# A nanobody against an IS630 family transposase

The starting design is a 118-residue nanobody (VHH) that sits against a short helix and the neighbouring loops of an IS630 family transposase from Alphaproteobacteria, using its framework as well as its CDR loops.

Target sequence: MRDALRTAAEAHPGKRIRLFFQDEARVGQKGRTCHRWWIKGQRPPGLCDRRFDWTYIFAAVEPATGAEFALILPTVSTVTMNLFLTDFAKTLGPDEHVVMVLDGAGWHGSTAMTVPDNITLVPLPPYSPECNPVERIWLYLRERSLSLQLWSDQAEIVQACCDAWNALAADIGRITSLCLYPWIKEVIS

Starting nanobody: EVQLVESGGGLVQPGGSLTLSCAASGFTFSNYDMAWYRQAPGKKRELVAGVFTTGTTVYMDSVKGRFTISRDNAKNSVYLQMNSLRAEDTAVYYCAAGDTYDPGGFYWGQGTLVTVSS

Modelled complex:
Amino acid sequence: MRDALRTAAEAHPGKRIRLFFQDEARVGQKGRTCHRWWIKGQRPPGLCDRRFDWTYIFAAVEPATGAEFALILPTVSTVTMNLFLTDFAKTLGPDEHVVMVLDGAGWHGSTAMTVPDNITLVPLPPYSPECNPVERIWLYLRERSLSLQLWSDQAEIVQACCDAWNALAADIGRITSLCLYPWIKEVIS
Amino acid sequence: EVQLVESGGGLVQPGGSLTLSCAASGFTFSNYDMAWYRQAPGKKRELVAGVFTTGTTVYMDSVKGRFTISRDNAKNSVYLQMNSLRAEDTAVYYCAAGDTYDPGGFYWGQGTLVTVSS
Repeated sequence: MRDALRTAAEAHPGKRIRLFFQDEARVGQKGRTCHRWWIKGQRPPGLCDRRFDWTYIFAAVEPATGAEFALILPTVSTVTMNLFLTDFAKTLGPDEHVVMVLDGAGWHGSTAMTVPDNITLVPLPPYSPECNPVERIWLYLRERSLSLQLWSDQAEIVQACCDAWNALAADIGRITSLCLYPWIKEVIS
Repeated sequence: EVQLVESGGGLVQPGGSLTLSCAASGFTFSNYDMAWYRQAPGKKRELVAGVFTTGTTVYMDSVKGRFTISRDNAKNSVYLQMNSLRAEDTAVYYCAAGDTYDPGGFYWGQGTLVTVSS
């Protein structure tokens, strides 16, 4: 990690280098019955796959400052990741460069990603979720806001995710408290 | 073999309209998020519009209200209706497909040139 930060600082002289961690979480329900509709104009007939009643939180956090950015997106793909990176990059000042740490196993074909000029992606080793502090965010949100919920449709899931994230963001100091692991503190010192 | 074949590009006057089409083959189309990107000379490729497997759409701010993306899963096709075209819309437009079962799975088309000039 120190080497990645040094390399970014050398490649972007005069820029403030910031360290962010990124992850996605799936939120939703298995086994929910959705209504079939009818061709004759009552309920629409059709196959409803309740296994896919999900939404996703895409998030990046800076443990040192508690800075955060999140989007609620319907899928996980390179299309949604490109959208996330593009919108995240717009929040950065002209003198800032982000080293963004993410799951390398999930993005193995990432050469197709359109990474903004002000972001450098750094993969975690495979099967190292304990190293990503964003996992503490997911646990926190699930325990406080998102577990044991019954939602009638995807729009309610999206709204619940938005409300949970906004409440987390409004709780000043919480993200740093959850995410500033000792090893991260050492790397940025 | 995955193929994305764009068509419909060309020369158009400012204020005019074009419809771009992308015919897809070699994968289960309904499992893929579909998008249009564009690249102007000297600029990086940027997302213009996307239509997810759920049917939800997104647009870049500069094209909202002027461009409409749609998909037809029965025809394995995605479309971009471009109205009120401006000189700054001049670019090569690329169809793209993102696999929702394997997030690293991503494919580009070859591109179609749109030129907006009087």

Nothing here is measured: the structures are predictions, and each effect on binding is a computed judgement of the modelled interface. Residues are numbered sequentially along each chain, rather than by an antibody scheme.

The centre of the site is where the target's P74 to S77 loop runs into a helix at T78. From CDR1, D33 hydrogen bonds to target T75 and S77, and A35 rests against target V79. From CDR2, F52 covers target P74 and T80, while V58 joins framework L47 against target L83. CDR3 places T100 on target T75, P103 on target V76 and W107, and F106 on target T78 and A112. The framework adds a hydrogen bond from Y37 to target N82, and its K44 forms a salt bridge with target D117 and a hydrogen bond to the backbone of target V115.

## The CDR loops around the start of the target helix

The first design carries F106A, in CDR3, and is predicted to bind far better than the start. The phenylalanine lies against target T78 and A112, whereas the alanine keeps only T78. A lost contact does not explain a gain, but the ring may be too bulky for this spot, so that a methyl group lets the loop settle more comfortably. F106A is carried forward.

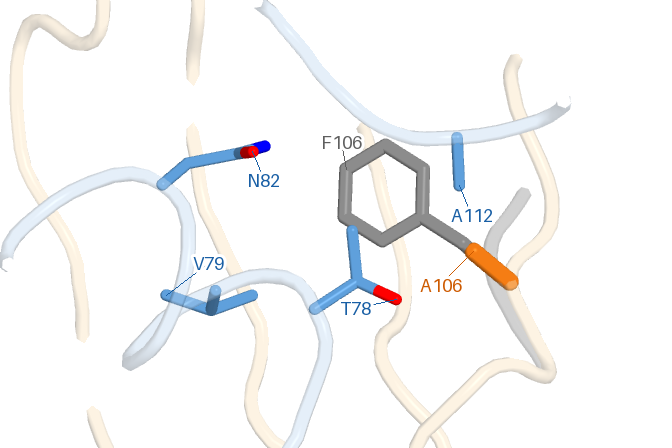
F106A beside target T78, V79, N82 and A112, with the old side chain in gray, the new one in orange and the target's residues in blue. Dashes in these pictures mark polar contacts in a single prediction; the description keeps to bonds found in a majority of the models.

With D33T in CDR1, predicted binding is greatly reduced relative to the best design so far. The aspartate hydrogen bonds to target T75 and S77 and also lies against V79. The threonine variant cannot be placed reliably, so there are no new contacts to read. A carboxylate is a good partner for hydroxyl-bearing residues, and threonine probably lacks the reach and geometry to engage both. D33 stays.

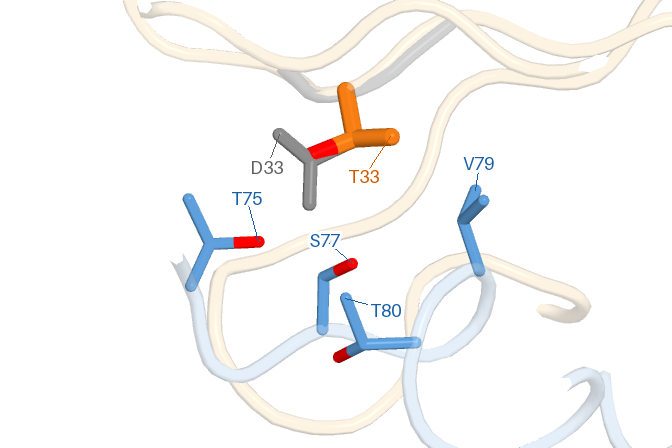
D33T laid onto the earlier design's pose, with target T75, S77, V79 and T80.

T54L, in CDR2, ranks worse and is dropped. The threonine only grazes target P74, and the leucine finds no lasting contact at all. So small a change in contacts explains little, though a larger hydrophobic group left in solvent may suit this edge less well than a small polar one.

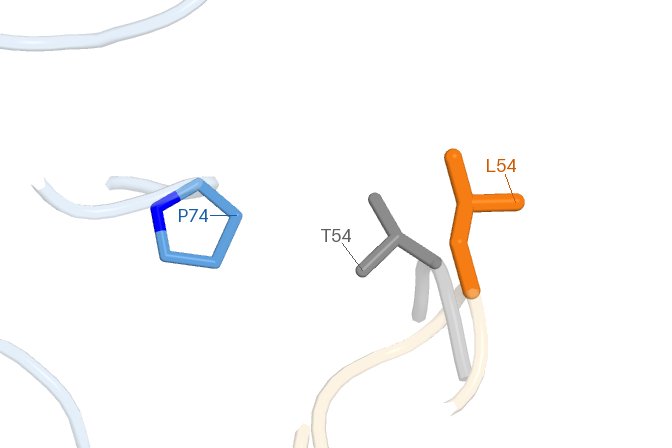
T54L near target P74.

The CDR3 edit P103Y is predicted to be strongly deleterious. Proline sits against target V76 and W107 while its backbone hydrogen bonds to target T78. Tyrosine still meets V76 and W107 and adds target G106, but the hydrogen bonding to T78 is gone. The likely reading is that proline's constrained ring holds the main chain where it can pair with the target, and extra aromatic surface is no substitute. The proline is kept.

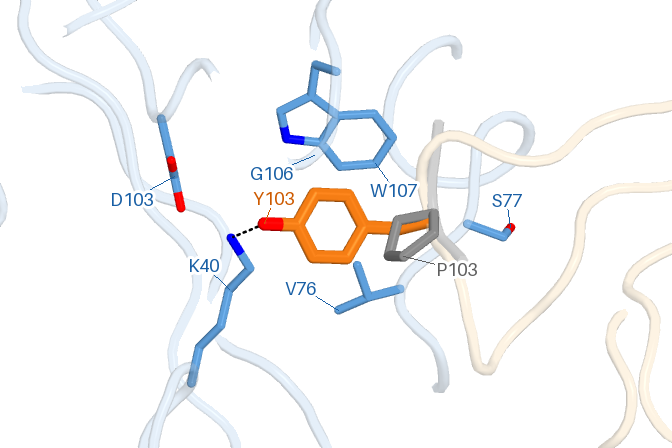
P103Y among target residues including V76, S77, G106 and W107.

Back in CDR2, the F52N design is predicted to bind much worse. The phenyl ring lies across target P74 and T80, and with asparagine there is no trustworthy arrangement of the two proteins. Aromatic faces pair well with proline rings and threonine methyl groups, so a small polar amide presumably leaves this patch poorly covered. F52 remains.

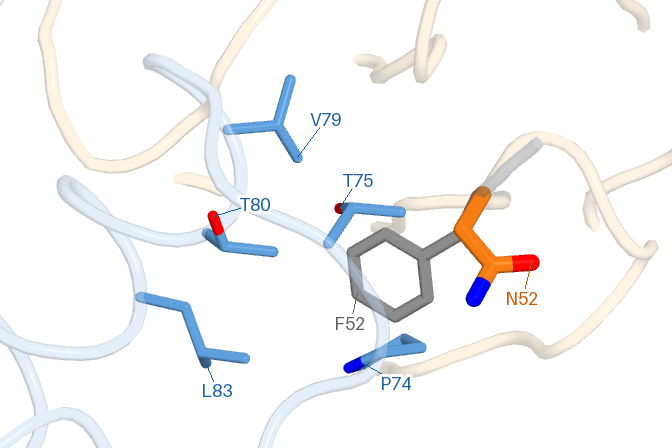
F52N laid onto the earlier design's pose, with target P74, T75, V79, T80 and L83.

## CDR3 and CDR1 along target T75 to V79

G105S, in CDR3, leaves predicted binding essentially unchanged. The glycine brushes target T78 and H108, and the serine brushes only T78. There seems to be room for a small side chain, but the hydroxyl finds no partner on the target. The edit is not taken up.

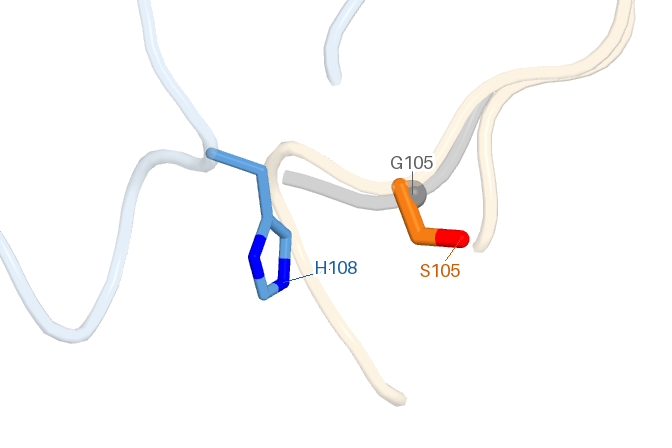
G105S near target H108.

A35V, in CDR1, ranks far worse than the best design so far. The alanine methyl is in direct contact with target V79, and the valine design has no dependable pose. Valine is a reasonable chemical match for another valine, so the trouble is probably space, with a branched side chain pushing the two surfaces apart. Alanine stays.

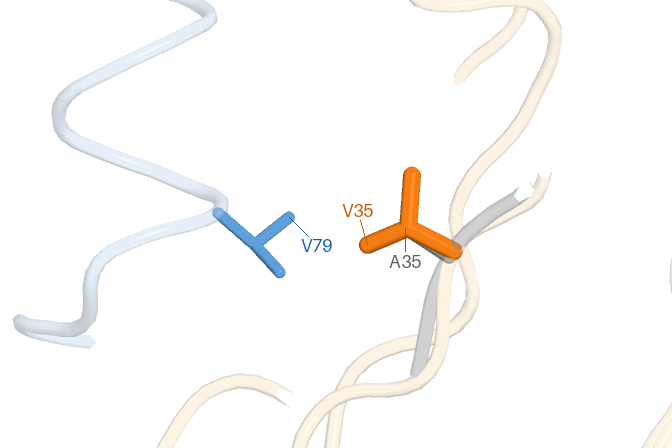
A35V facing target V79.

Predicted binding falls sharply with D99L in CDR3. The aspartate makes only glancing contact with target V76 and S77, yet the leucine variant cannot be positioned with confidence. Direct contacts do not account for a loss this large. The aspartate may help shape the loop or keep it solvated, and it is retained.

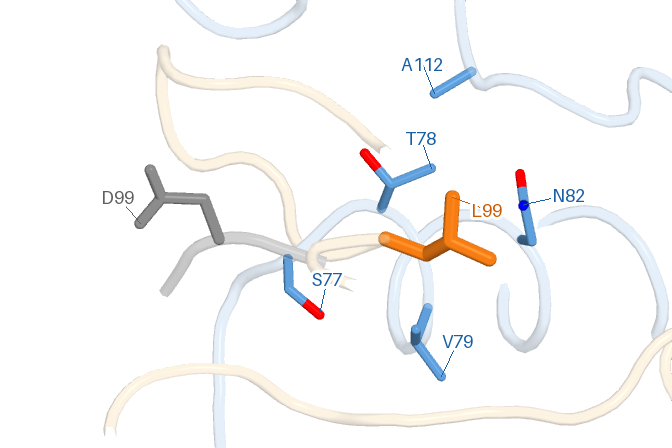
D99L laid onto the earlier design's pose, with target S77, T78, V79, N82 and A112.

One residue along, T100I is predicted to bind far worse. Threonine rests on target T75, whereas the isoleucine design yields no convincing complex. Both side chains branch at the beta carbon, which points to the lost hydroxyl or the added bulk as the cause. Either could matter so close to the hydrogen bond between binder D33 and target T75, and this edit cannot separate them. It is discarded.

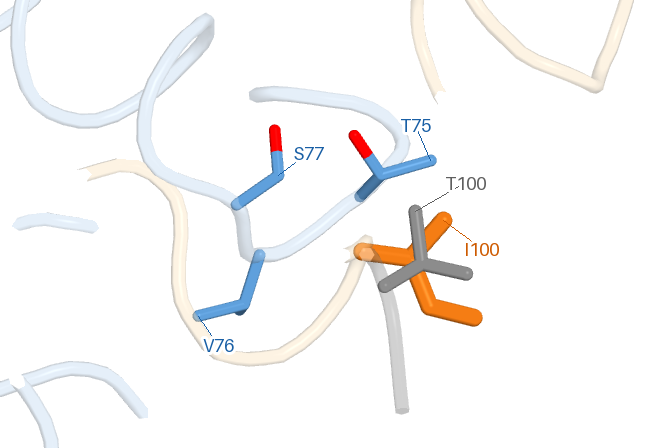
T100I laid onto the earlier design's pose, with target T75, V76 and S77.

G98A, near the base of CDR3, is predicted to be highly deleterious. Glycine and alanine both just skim target S77, T78 and V79. The differences lie elsewhere: binder A106 comes off target T78, and framework D61 gains a salt bridge with target K90. Perhaps the added methyl nudges CDR3 out of position, at a cost the new charge pair does not repay. The best design so far still carries only F106A.

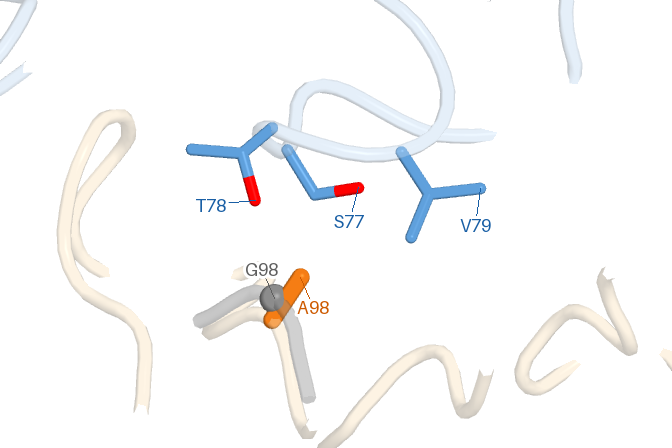
G98A with target S77, T78 and V79.

## The CDR2 flank and the CDR3 edge

The design with V58K, in CDR2, ranks much worse. Valine makes a hydrophobic contact with target L83, and the lysine variant has no pose reliable enough to interpret. Putting a charge against a leucine probably costs it water without supplying a counter-charge. The edit is left behind.

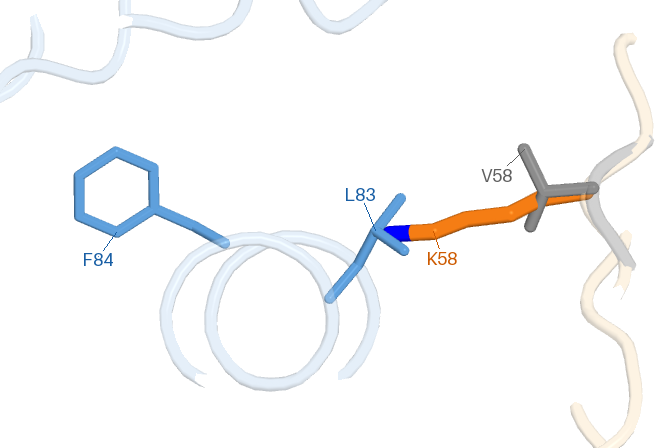
V58K laid onto the earlier design's pose, with target L83 and F84.

T56F, in the same loop, is predicted to bind better. The threonine has no consistent contact with the target, while the longer phenylalanine just reaches target Q154. The salt bridge between binder D61 and target K90 also appears. The ring may extend the covered surface a little or alter how the nanobody sits, but neither contact fully explains the gain: the touch on Q154 is light, and the same salt bridge accompanies the poor result with G98A. The best design so far becomes F106A+T56F.

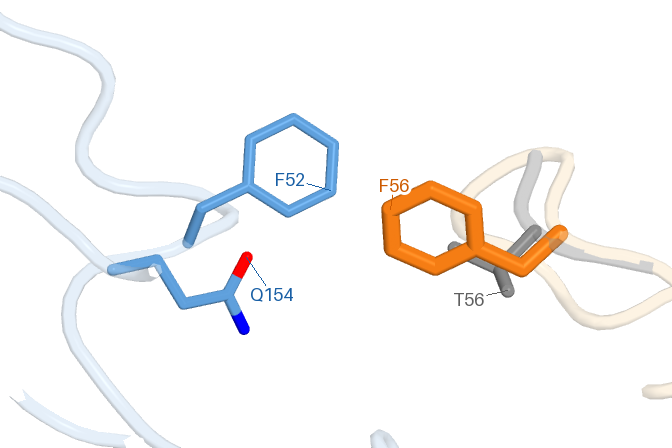
T56F with the target's F52 and Q154.

On that background, G105T in CDR3 is predicted to be neutral. Threonine, like the glycine it replaces, makes only marginal contact with target T78. Together with the serine result, this suggests a peripheral position that accepts small polar side chains and gains nothing from them. Glycine is kept.

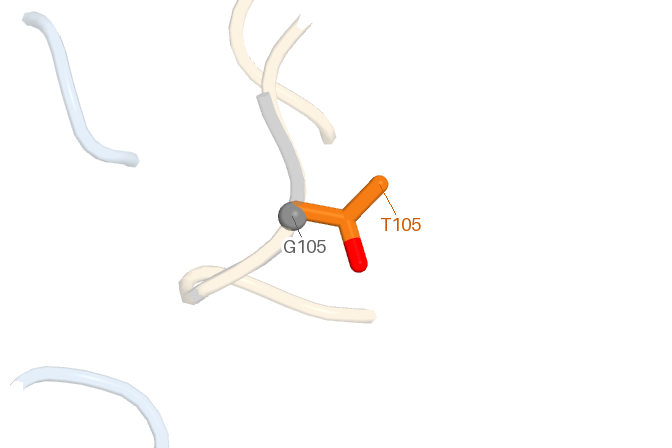
G105T, with no target residue close enough to be drawn.

With V58F in CDR2, predicted binding is improved. Valine reaches only target L83, whereas phenylalanine lies against both V79 and L83, a turn apart on the same face of the helix. Framework K44 loses its hydrogen bond to the backbone of target V115, but the wider hydrophobic contact appears to outweigh that. Lysine, valine and phenylalanine all fit the view that this position favors uncharged, nonpolar surface and has room for a ring. The best design so far is now F106A+T56F+V58F.

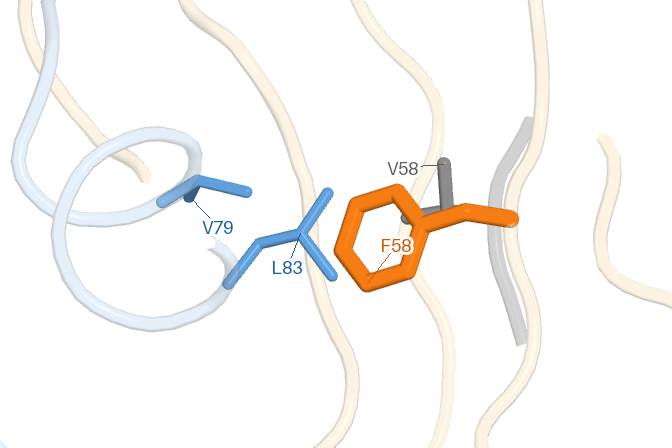
V58F with target V79 and L83.

## Around target V79 and W107

A35Y, in CDR1, is predicted to bind far worse and is set aside. Where alanine fits against target V79, tyrosine gives no credible placement of the nanobody. Both an aliphatic and an aromatic enlargement fare badly here, which supports a size limit. Binder positions 35 and 58 can each reach V79, but apparently only 58 approaches with space to spare.

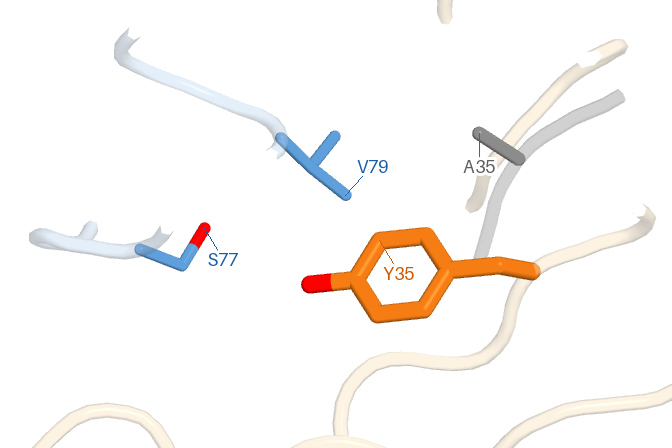
A35Y with target S77 and V79.

G98A, now made on F106A+T56F+V58F, ranks about the same as the best design so far. The glycine skims target S77, T78 and V79, and this time the alanine settles firmly against T78 and V79, with no loss of the binder's A106 contact. The same edit ranks far worse without T56F+V58F, so those edits may seat the nanobody in a way that accommodates the methyl, though neither can be singled out. The added contact brings no predicted gain, and glycine stays.

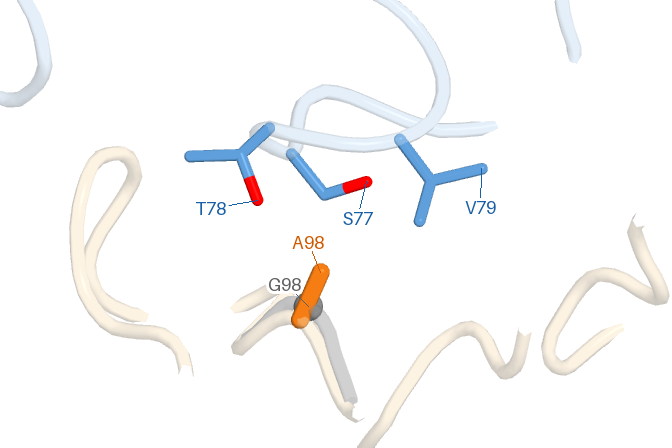
G98A beside target S77, T78 and V79.

P103Q, in CDR3, reduces predicted binding. Proline's contacts with target V76 and W107 and its main-chain hydrogen bond to target T78 all disappear, and glutamine forms nothing stable in their place. The pose shifts as well: binder T100 leaves target T75, binder G104 loses its backbone hydrogen bond with target G106, and binder A106 moves from target T78 to A112. As with tyrosine, the result suggests that proline organizes the loop around it, and the edit is not kept.

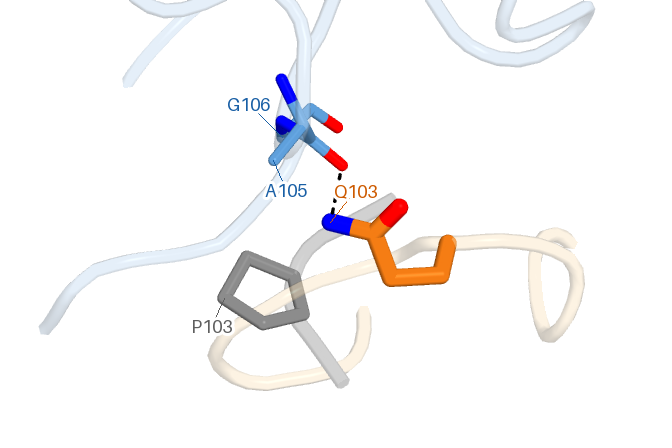
P103Q with the old binder laid onto the new pose, near target A105 and G106.

## The whole interface

The best design overall is F106A+T56F+V58F. It is predicted to bind far better than the start, and its interface is modelled with confidence.

Final nanobody: EVQLVESGGGLVQPGGSLTLSCAASGFTFSNYDMAWYRQAPGKKRELVAGVFTTGFTFYMDSVKGRFTISRDNAKNSVYLQMNSLRAEDTAVYYCAAGDTYDPGGAYWGQGTLVTVSS

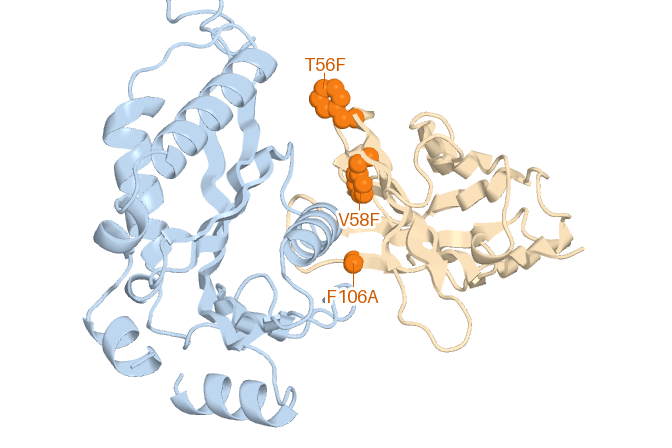
The whole final complex, with the target in pale blue, the binder in pale orange and the side chains changed by F106A+T56F+V58F as orange spheres.

The predictions favor a binder that meets the polar part of the target's P74 to S77 loop with polar side chains and covers the following helix with nonpolar ones. On the binder, that means aspartate at 33 to hydrogen bond with target T75 and S77, threonine at 100 nearby, and phenylalanine at 52 over target P74 and T80. Phenylalanine at 58 spans target V79 and L83, and another at 56 is favored at the rim, for less clear reasons. Proline at 103 lies against target V76 and W107, while the CDR3 backbone hydrogen bonds to target T78, G106 and S110. The framework adds Y37 to target N82 and salt bridges from K44 and D61 to target D117 and K90, although no edit tests these.

The predictions also favor restraint in size near target T78 and V79, with alanine at binder positions 35 and 106. Glycine is the safer choice at 98, where tolerance of alanine depends on the rest of the design, and 105 is indifferent to small polar residues. What they disfavor is bulk at 35, a positive charge at 58, replacing D33, F52 or P103, and exchanging the polar residues at 54, 99 and 100 for larger aliphatic ones.